# Side-chain swaps in a minibinder against bis(5'-nucleosyl)-tetraphosphatase

The target is a bacterial bis(5'-nucleosyl)-tetraphosphatase (asymmetrical).

Target sequence: MIFEKSIGAIVFRKEEDKILFLLLCQATKKNYFGFVKGAQEIGETFEETIKRETMEEAGIEEIKIAPGFEEKESYIFRDIYENPENPPLVKKEVVYYLAETHQKKIKLSEEHTAYKWLEFEEAKNLLKFKGAKAILEKAFIFLNKHDKI

Starting binder: MDLRRIMGLRDIVQGVLQDVKEYFPDAVYIAYPAIIGEDGEIIQGVERMDKEGKITEIFREPFEEFEKMFNKMDYDERLKFLYEIVKEYENQ

The predicted pose of the binder on its target:
């Protein structure tokens, strides 16, 4: 079994009295929206990965990572790229962090076809997979706790 | 062979199967393997591993037939479809 790790960012911004979450759609996954996510490069901290990925995928120049939020998801799949006749099992872990921006404008990479800034309920409804919905919900609960503190 | 199309479909199916797995706690994983056949045709199926490490092939379909069927479904239909296939395996 092969192990892979990715770093994800739940990017949000505040507009007046609303919290808006950034969702991106990959060109190969029509109508599938998700979070900023990518592999950590050699020598990068998770902060450096998030800053690079948000710039590359969304054109976001500045973010502030919220301290104290770290959520994981994992799953197992067969990677047909490595050996199509006998694909290896891969266990993938994604560690999600929460990142604030003040930037509304998005510049997508060529790998993405669409983006949306959405409030919690609309973002949750647009996300298809239960794992992604759960991660978003944890982020929303976290942000509401910090408003009370 | 269009690897982008195959990989896009695989990623969606694997995401749905990850949600299906939540209904089958005795499964270590439920995965969507693709196998290249003798004529270079991609044959796809669903497999399950139990806690004892036994792997069972639940079903197998040619990629083109599976793709046509799956692309007509929305997420809820896909979830129900794959859930029923895996559930039927437990009844055997």
């Amino acid at each position: 079994m092969i192990f892979e790790k990715s770093i994800g960012a739940i990017v949000f911004r505040k507009e007046e009295d609303k919290i808006l979450f950034l969702l991106l759609c990959q060109a190969t996954k029509k109508n599938y929206f998700g979070f900023v996510k990518g592999a950590q490069e050699i020598g990068e901290t998770f902060e450096e990965t998030i800053k690079r990925e948000t710039m590359e995928e969304a054109g976001i120049e500045e973010i502030k990572i919220a301290p104290g939020f770290e959520e994981k998801e994992s799953y197992i799949f067969r990677d047909i790229y490595e050996n199509p006749e006998n694909p290896p099992l891969v266990k993938k872990e994604v560690v999600y962090y929460l990142a604030e921006t003040h930037q509304k404008k998005i510049k997508l990479s060529e790998e993405h076809t669409a983006y949306k800034w959405l409030e919690f309920e609309e973002a949750k409804n647009l996300l298809k997979f239960k794992g992604a919905k759960a991660i978003l919900e944890k982020a929303f609960i976290f942000l509401n706790k910090h408003d009370k503190i | 062979m269009d690897l982008r199309r195959i990989m896009g479909l695989r990623d969606i199916v694997q995401g749905v199967l990850q949600d299906v797995k939540e209904y089958f706690p005795d499964a270590v994983y439920i995965a969507y393997p693709a196998i290249i056949g003798e004529d270079g045709e991609i044959i796809q199926g669903v497999e399950r591993m139990d806690k004892e490490g036994k792997i069972t092939e639940i079903f197998r379909e040619p990629f083109e037939e599976f793709e046509k069927m799956f692309n007509k479904m929305d997420y809820d239909e896909r979830l129900k479809f794959l859930y029923e296939i895996v559930k039927e395996y437990e009844n055997q």

All structures and binding effects here are computer predictions, not measurements.

## 1. Q to N at position 18

Binder Q18, in helix 1, rests against Y75 on a target strand. Engineered into the starting design, the swap is predicted to tighten binding. N18 touches the same tyrosine, so the shorter amide may simply fit better beside the ring. N18 is carried forward.

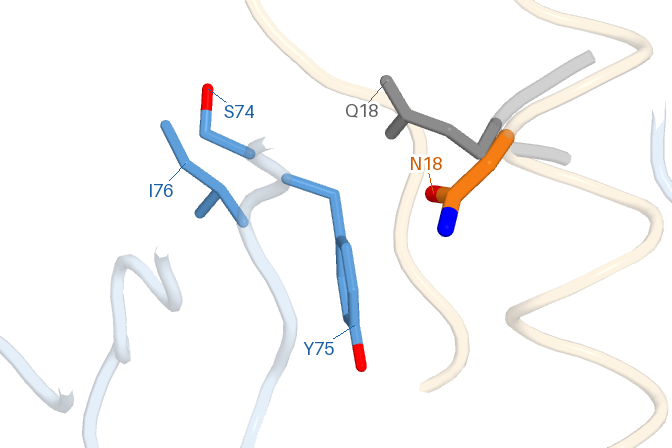
Q to N at position 18 near target S74, Y75 and I76, with the old side chain gray, the new one orange and target residues blue. Each close-up shows one of several predicted models, with close polar atoms joined by dashes; the description keeps to bonds found in a majority of the models.

## 2. V to W at position 16

Binder V16, in helix 1, only grazes target F129. Under this swap, predicted binding is worse than for the best design so far. W16 reaches target Y32 and F129, but the binder's Y75 loses F129. The bulky indole probably displaces a useful contact, and V16 stays.

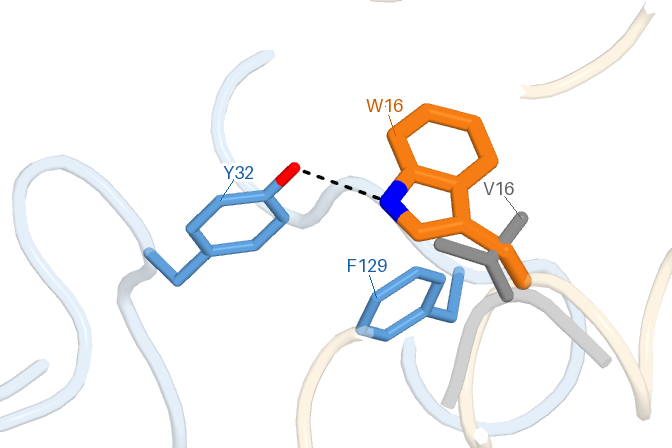
V to W at position 16, with target Y32 and F129.

## 3. D to Q at position 19

Binder D19, in helix 1, lies against target F129 and K130 and hydrogen bonds to the K130 backbone. With glutamine here, the binder's predicted hold loosens sharply. The mutant cannot be placed reliably on the target. A short carboxylate may suit the backbone at the start of this target helix better than a longer, neutral amide.

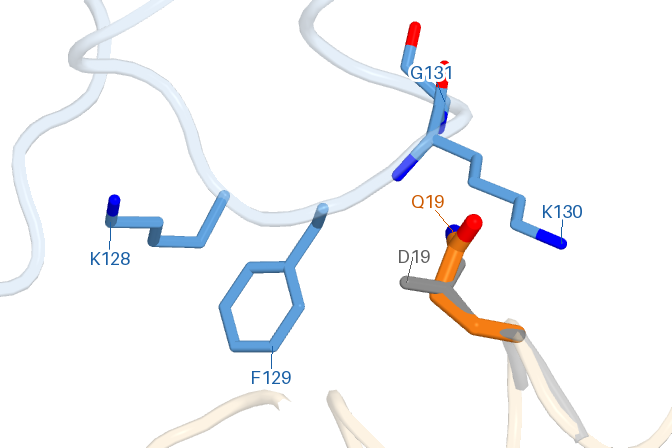
D to Q at position 19, overlaid on the earlier pose, with target K128, F129, K130 and G131.

## 4. I to L at position 12

Binder I12, in helix 1, touches target K29 and Y32. Built into the best design so far, the swap is expected to loosen binding. L12 keeps both partners, while binder M7 loses target I80. Moving the side chain's branch point may shift how the helix sits.

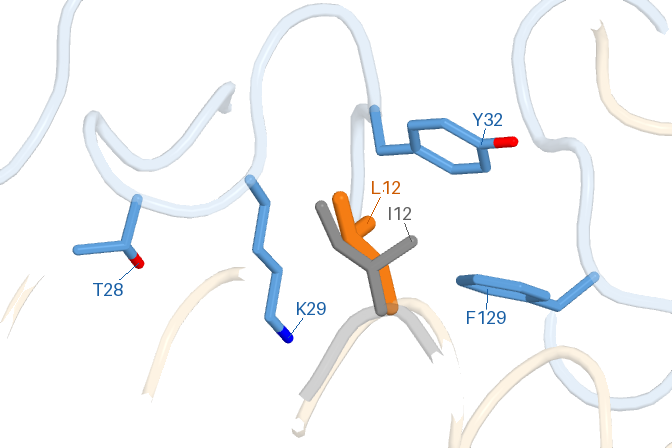
I to L at position 12, with target T28, K29, Y32 and F129.

## 5. N to E at position 18

Binder N18 sits against target Y75. With glutamate in its place, computed binding is far worse, and no trustworthy bound structure emerges. Glutamate is about the size of the starting glutamine, so its negative charge is the likelier problem. N18 stays.

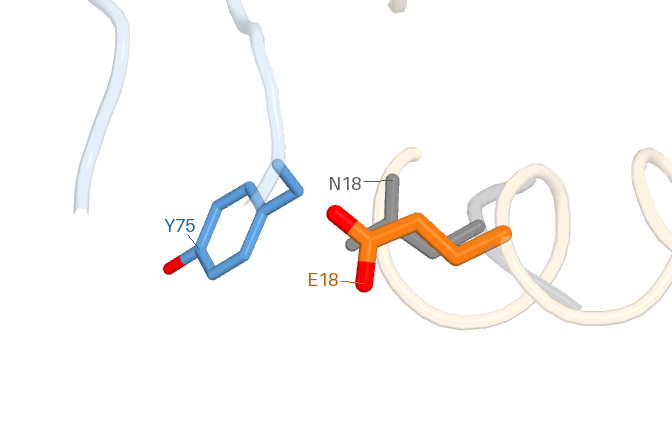
N to E at position 18, overlaid on the earlier pose, with target Y75.

## 6. M to R at position 7

Binder M7, in helix 1, contacts I80 and Y81 on a target helix. With this swap, the modelled hold is about unchanged. R7 keeps only Y81, where its long aliphatic stem may stand in for methionine. The best design so far retains M7.

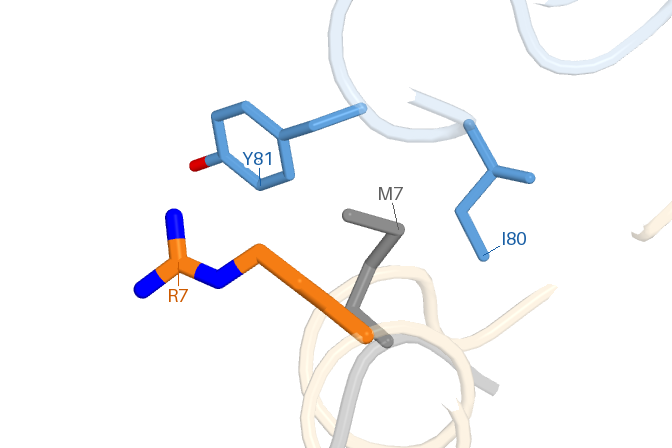
M to R at position 7, with target I80 and Y81.

## 7. G to L at position 8

Binder G8, in helix 1, hardly reaches target loop residue T28. Engineered into the best design so far, the swap is predicted to tighten binding.

L8 settles against target T28 and K29. Binder I6, E22 and I30 pick up target I80, K130 and I76 respectively, while binder M7, Q14 and N18 lose target I80, F77 and Y75. Leucine probably fills empty space and steadies the helix better than glycine, though the wider rearrangement may also contribute. L8 is carried forward with N18.

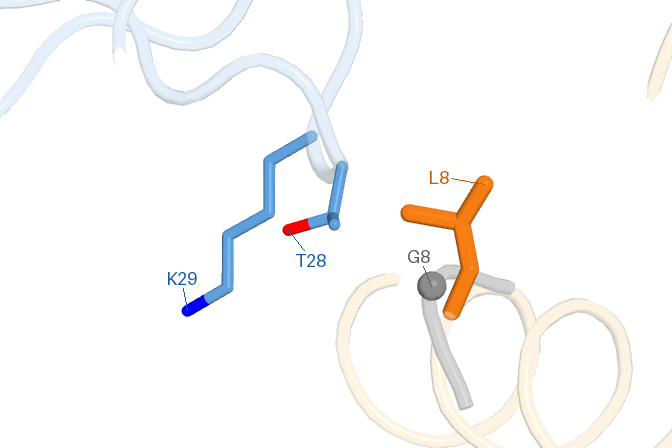
G to L at position 8, with target T28 and K29.

## 8. Y to P at position 32

The binder's Y32, in strand 1, leans on target R78. Under this swap, predicted binding is far worse. P32 scarcely meets that arginine, and contacts along helix 1 shuffle, with binder R10 trading target F77 for I80. Proline removes both the aromatic ring and a backbone NH, so it probably costs packing and distorts the strand.

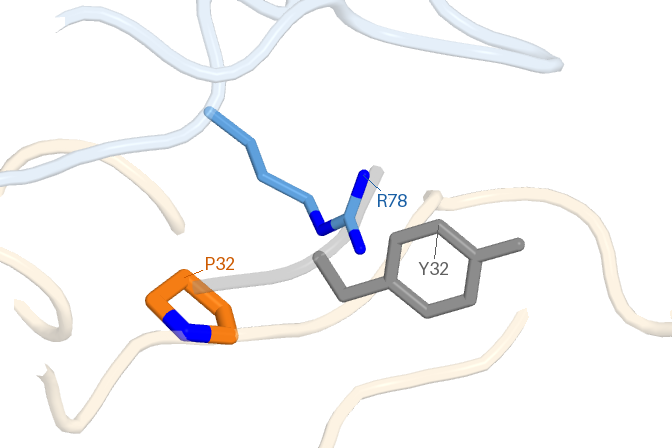
Y to P at position 32, with target R78.

## 9. L to K at position 3

Binder L3, early in helix 1, covers target I80 and Y81. With lysine here, the predicted hold loosens greatly, and the binder's placement becomes uncertain. A charge beside this hydrophobic patch could be costly in this particular design, but there are no reliable contacts to confirm that.

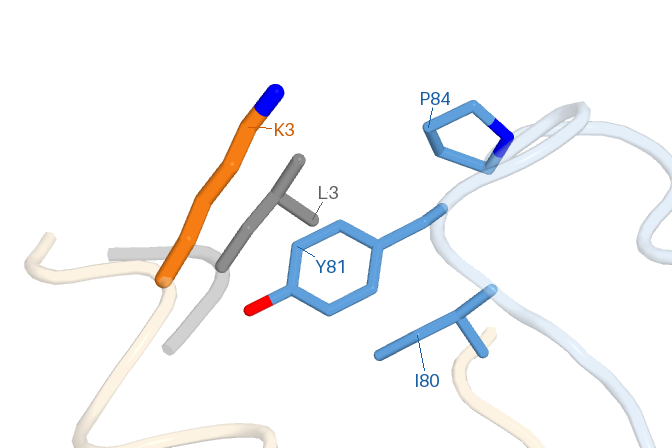
L to K at position 3, with target I80, Y81 and P84.

## 10. I to N at position 35

Binder I35, in strand 1, touches target loop residue P84, and their backbones share a hydrogen bond. Introduced into the best design so far, the swap is expected to weaken binding severely. N35 keeps both interactions and adds target E85. Among other shifts, binder E22 stops packing against target K130. The contacts do not explain so large a drop, though asparagine's short side chain may favor a backbone shape unsuited to this strand.

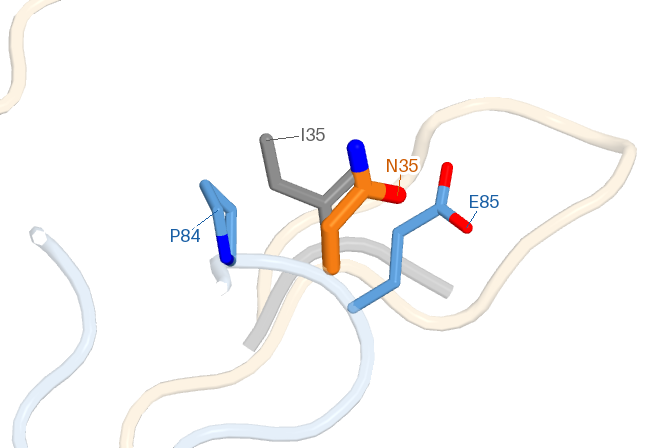
I to N at position 35, with target P84 and E85.

## 11. Q to F at position 14

Binder Q14, in helix 1, lies against target Y75. Under this swap, computed binding is far worse. The model finds no dependable arrangement for the complex. A rigid ring may crowd the target strand where a flexible, polar side chain fits.

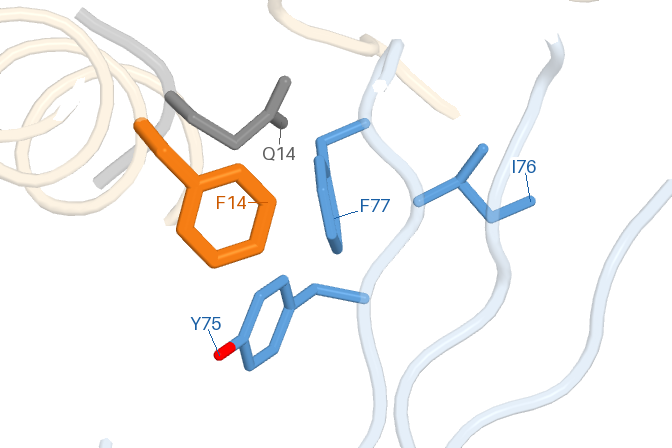
Q to F at position 14, with target Y75, I76 and F77.

## 12. I to Q at position 35

Binder I35 meets target P84 through packing and a backbone hydrogen bond. With glutamine here, the binder's predicted hold tightens. Q35 preserves both interactions and binder M1 now reaches P84 too, while binder E22 loses its packing against target K130.

Asparagine has the same amide and fares far worse, so polarity alone is not the reason. Glutamine's extra length and greater tolerance for strand geometry may matter. Q35 is carried forward with L8 and N18.

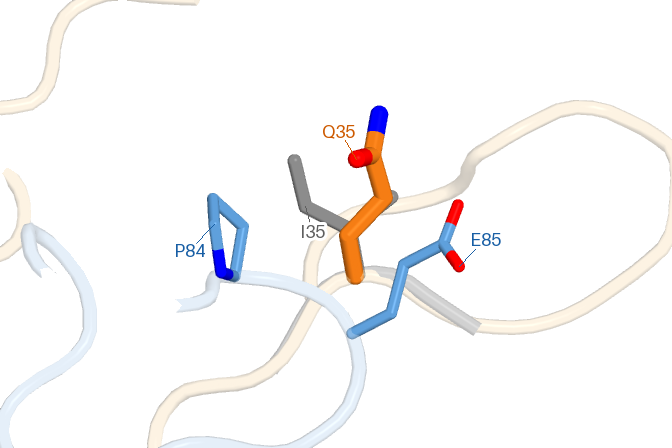
I to Q at position 35, with target P84 and E85.

## 13. Y to P at position 32, alongside Q35

Binder Y32 still rests on target R78. Engineered into the best design so far, proline is predicted to loosen binding greatly. P32 again makes little contact with the arginine. Binder M1, L3 and I6 lose target P84, Y81 and I80 respectively, and contacts gained further along helix 1 apparently cannot compensate. The lost ring and a strained strand remain the likely causes.

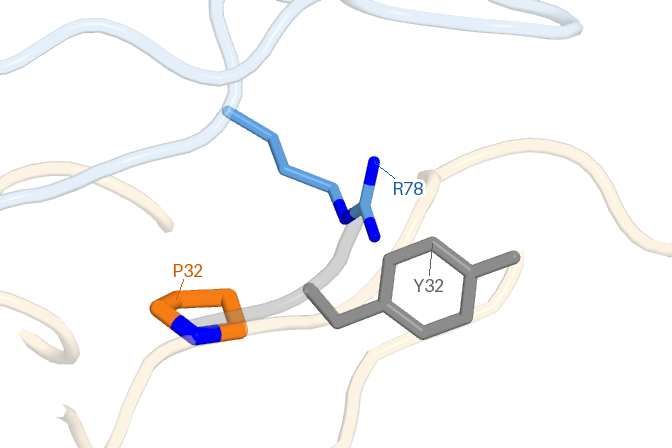
Y to P at position 32, with target R78.

## 14. M to V at position 1

Binder M1, in the N-terminal loop, touches target P84. Under this swap, modelled binding is far worse. V1 makes no lasting contact with the target and is probably too short to reach the proline, although one lost contact may not account for the whole drop.

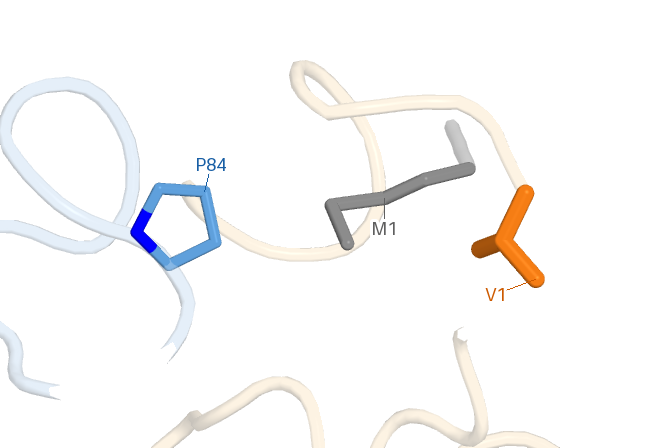
M to V at position 1, with target P84.

## 15. D to A at position 19

Binder D19 sits against target K130 and hydrogen bonds to its backbone. With alanine here, the predicted hold loosens sharply, leaving no convincing bound structure. A methyl group cannot accept a hydrogen bond or complement a nearby lysine, which plausibly explains the loss.

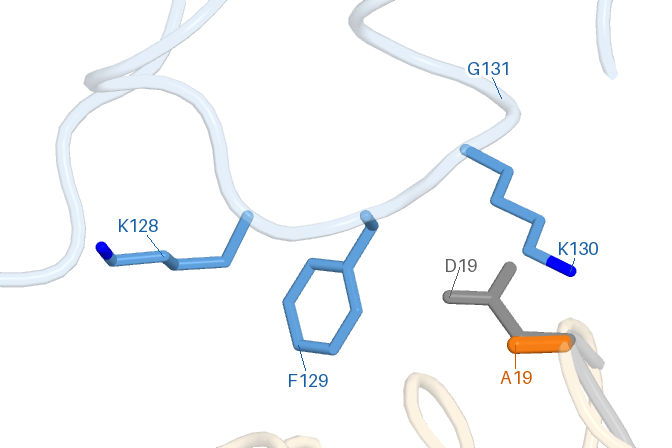
D to A at position 19, overlaid on the earlier pose, with target K128, F129, K130 and G131.

## 16. L to K at position 3, alongside Q35

Binder L3 contacts target I80 and Y81. Built into the best design so far, the swap is expected to leave binding about the same. K3 touches Y81 and hydrogen bonds to its backbone, while binder M7, Q14 and V28 gain target I80, F77 and I76 respectively. These contacts may offset the missing leucine, but they do not explain why lysine is tolerated with Q35 and not with I35 in mutant 9. L3 stays.

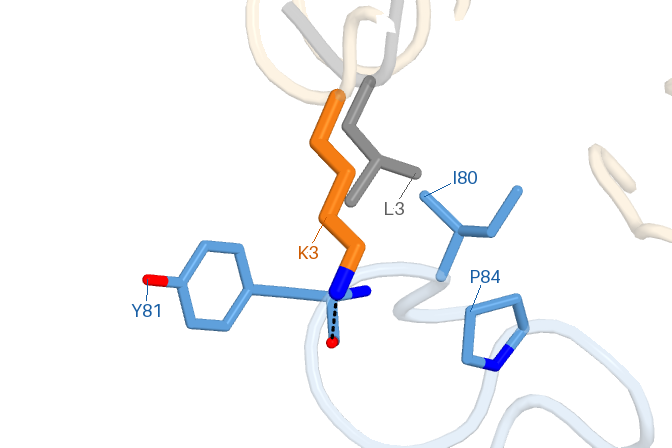
L to K at position 3, with target I80, Y81 and P84.

## 17. D to S at position 19

Binder D19 engages target K130 through packing and a hydrogen bond to its backbone. Under this swap, predicted binding is far worse, and the mutant has no well-defined position on the target. Serine can hydrogen bond, but like glutamine and alanine it is neutral, which suggests the site needs aspartate's charge, its reach or both.

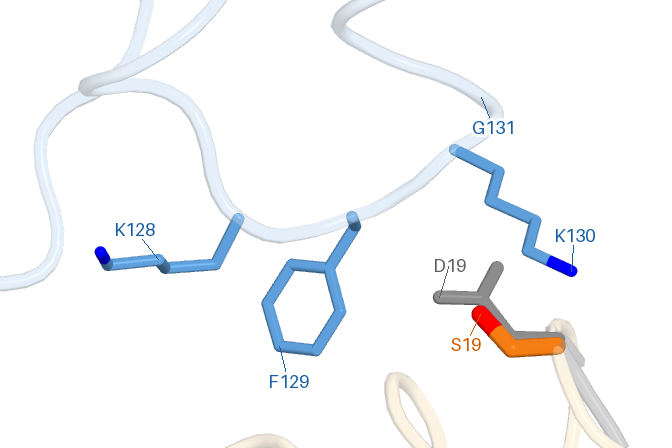
D to S at position 19, overlaid on the earlier pose, with target K128, F129, K130 and G131.

## What this target wants from a binder

The best design overall is mutant 12, which combines G to L at position 8, Q to N at position 18 and I to Q at position 35. Its predicted binding is far better than the starting design's, and its interface is modelled with confidence.

Final binder: MDLRRIMLLRDIVQGVLNDVKEYFPDAVYIAYPAQIGEDGEIIQGVERMDKEGKITEIFREPFEEFEKMFNKMDYDERLKFLYEIVKEYENQ

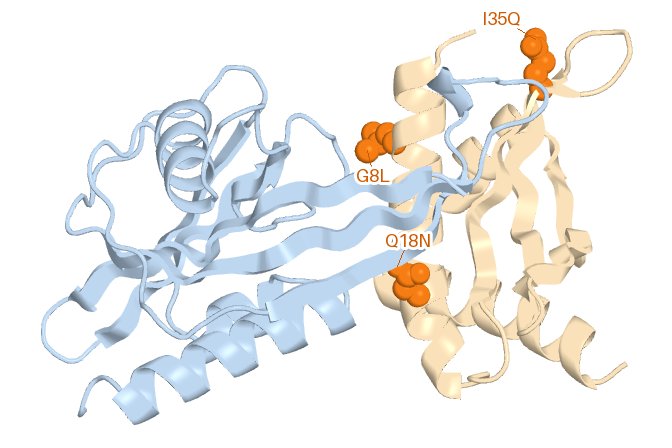
The final complex, with the target pale blue, the binder pale orange and side chains that differ from the start as orange spheres.

The predictions favor a first helix with hydrophobic side chains near its beginning: L3, I6 and M7 on the target's I80 and Y81 patch, leucine at position 8 against target T28, and isoleucine at 12 against target Y32. Arginine is tolerated at 7, while lysine at 3 depends on the background. Further along, they favor neutral amides at 14 and 18 and, most consistently, aspartate at 19 for the backbone of target K130.

On the binder's sheet, they favor tyrosine at 32 against target R78 and glutamine at 35 against target P84, which binder M1 also reaches. Binder R10 and E47 engage target R78, binder I30 covers target I76, F77 and L89, and binder E22 forms a salt bridge with target K130, though no swap tests these positions.

The predictions argue against large aromatics at binder positions 14 and 16, glutamate at 18, neutral replacements at 19 and proline at 32. Modest changes in shape also matter, since valine at 1, leucine at 12 and asparagine at 35 are all predicted to weaken binding.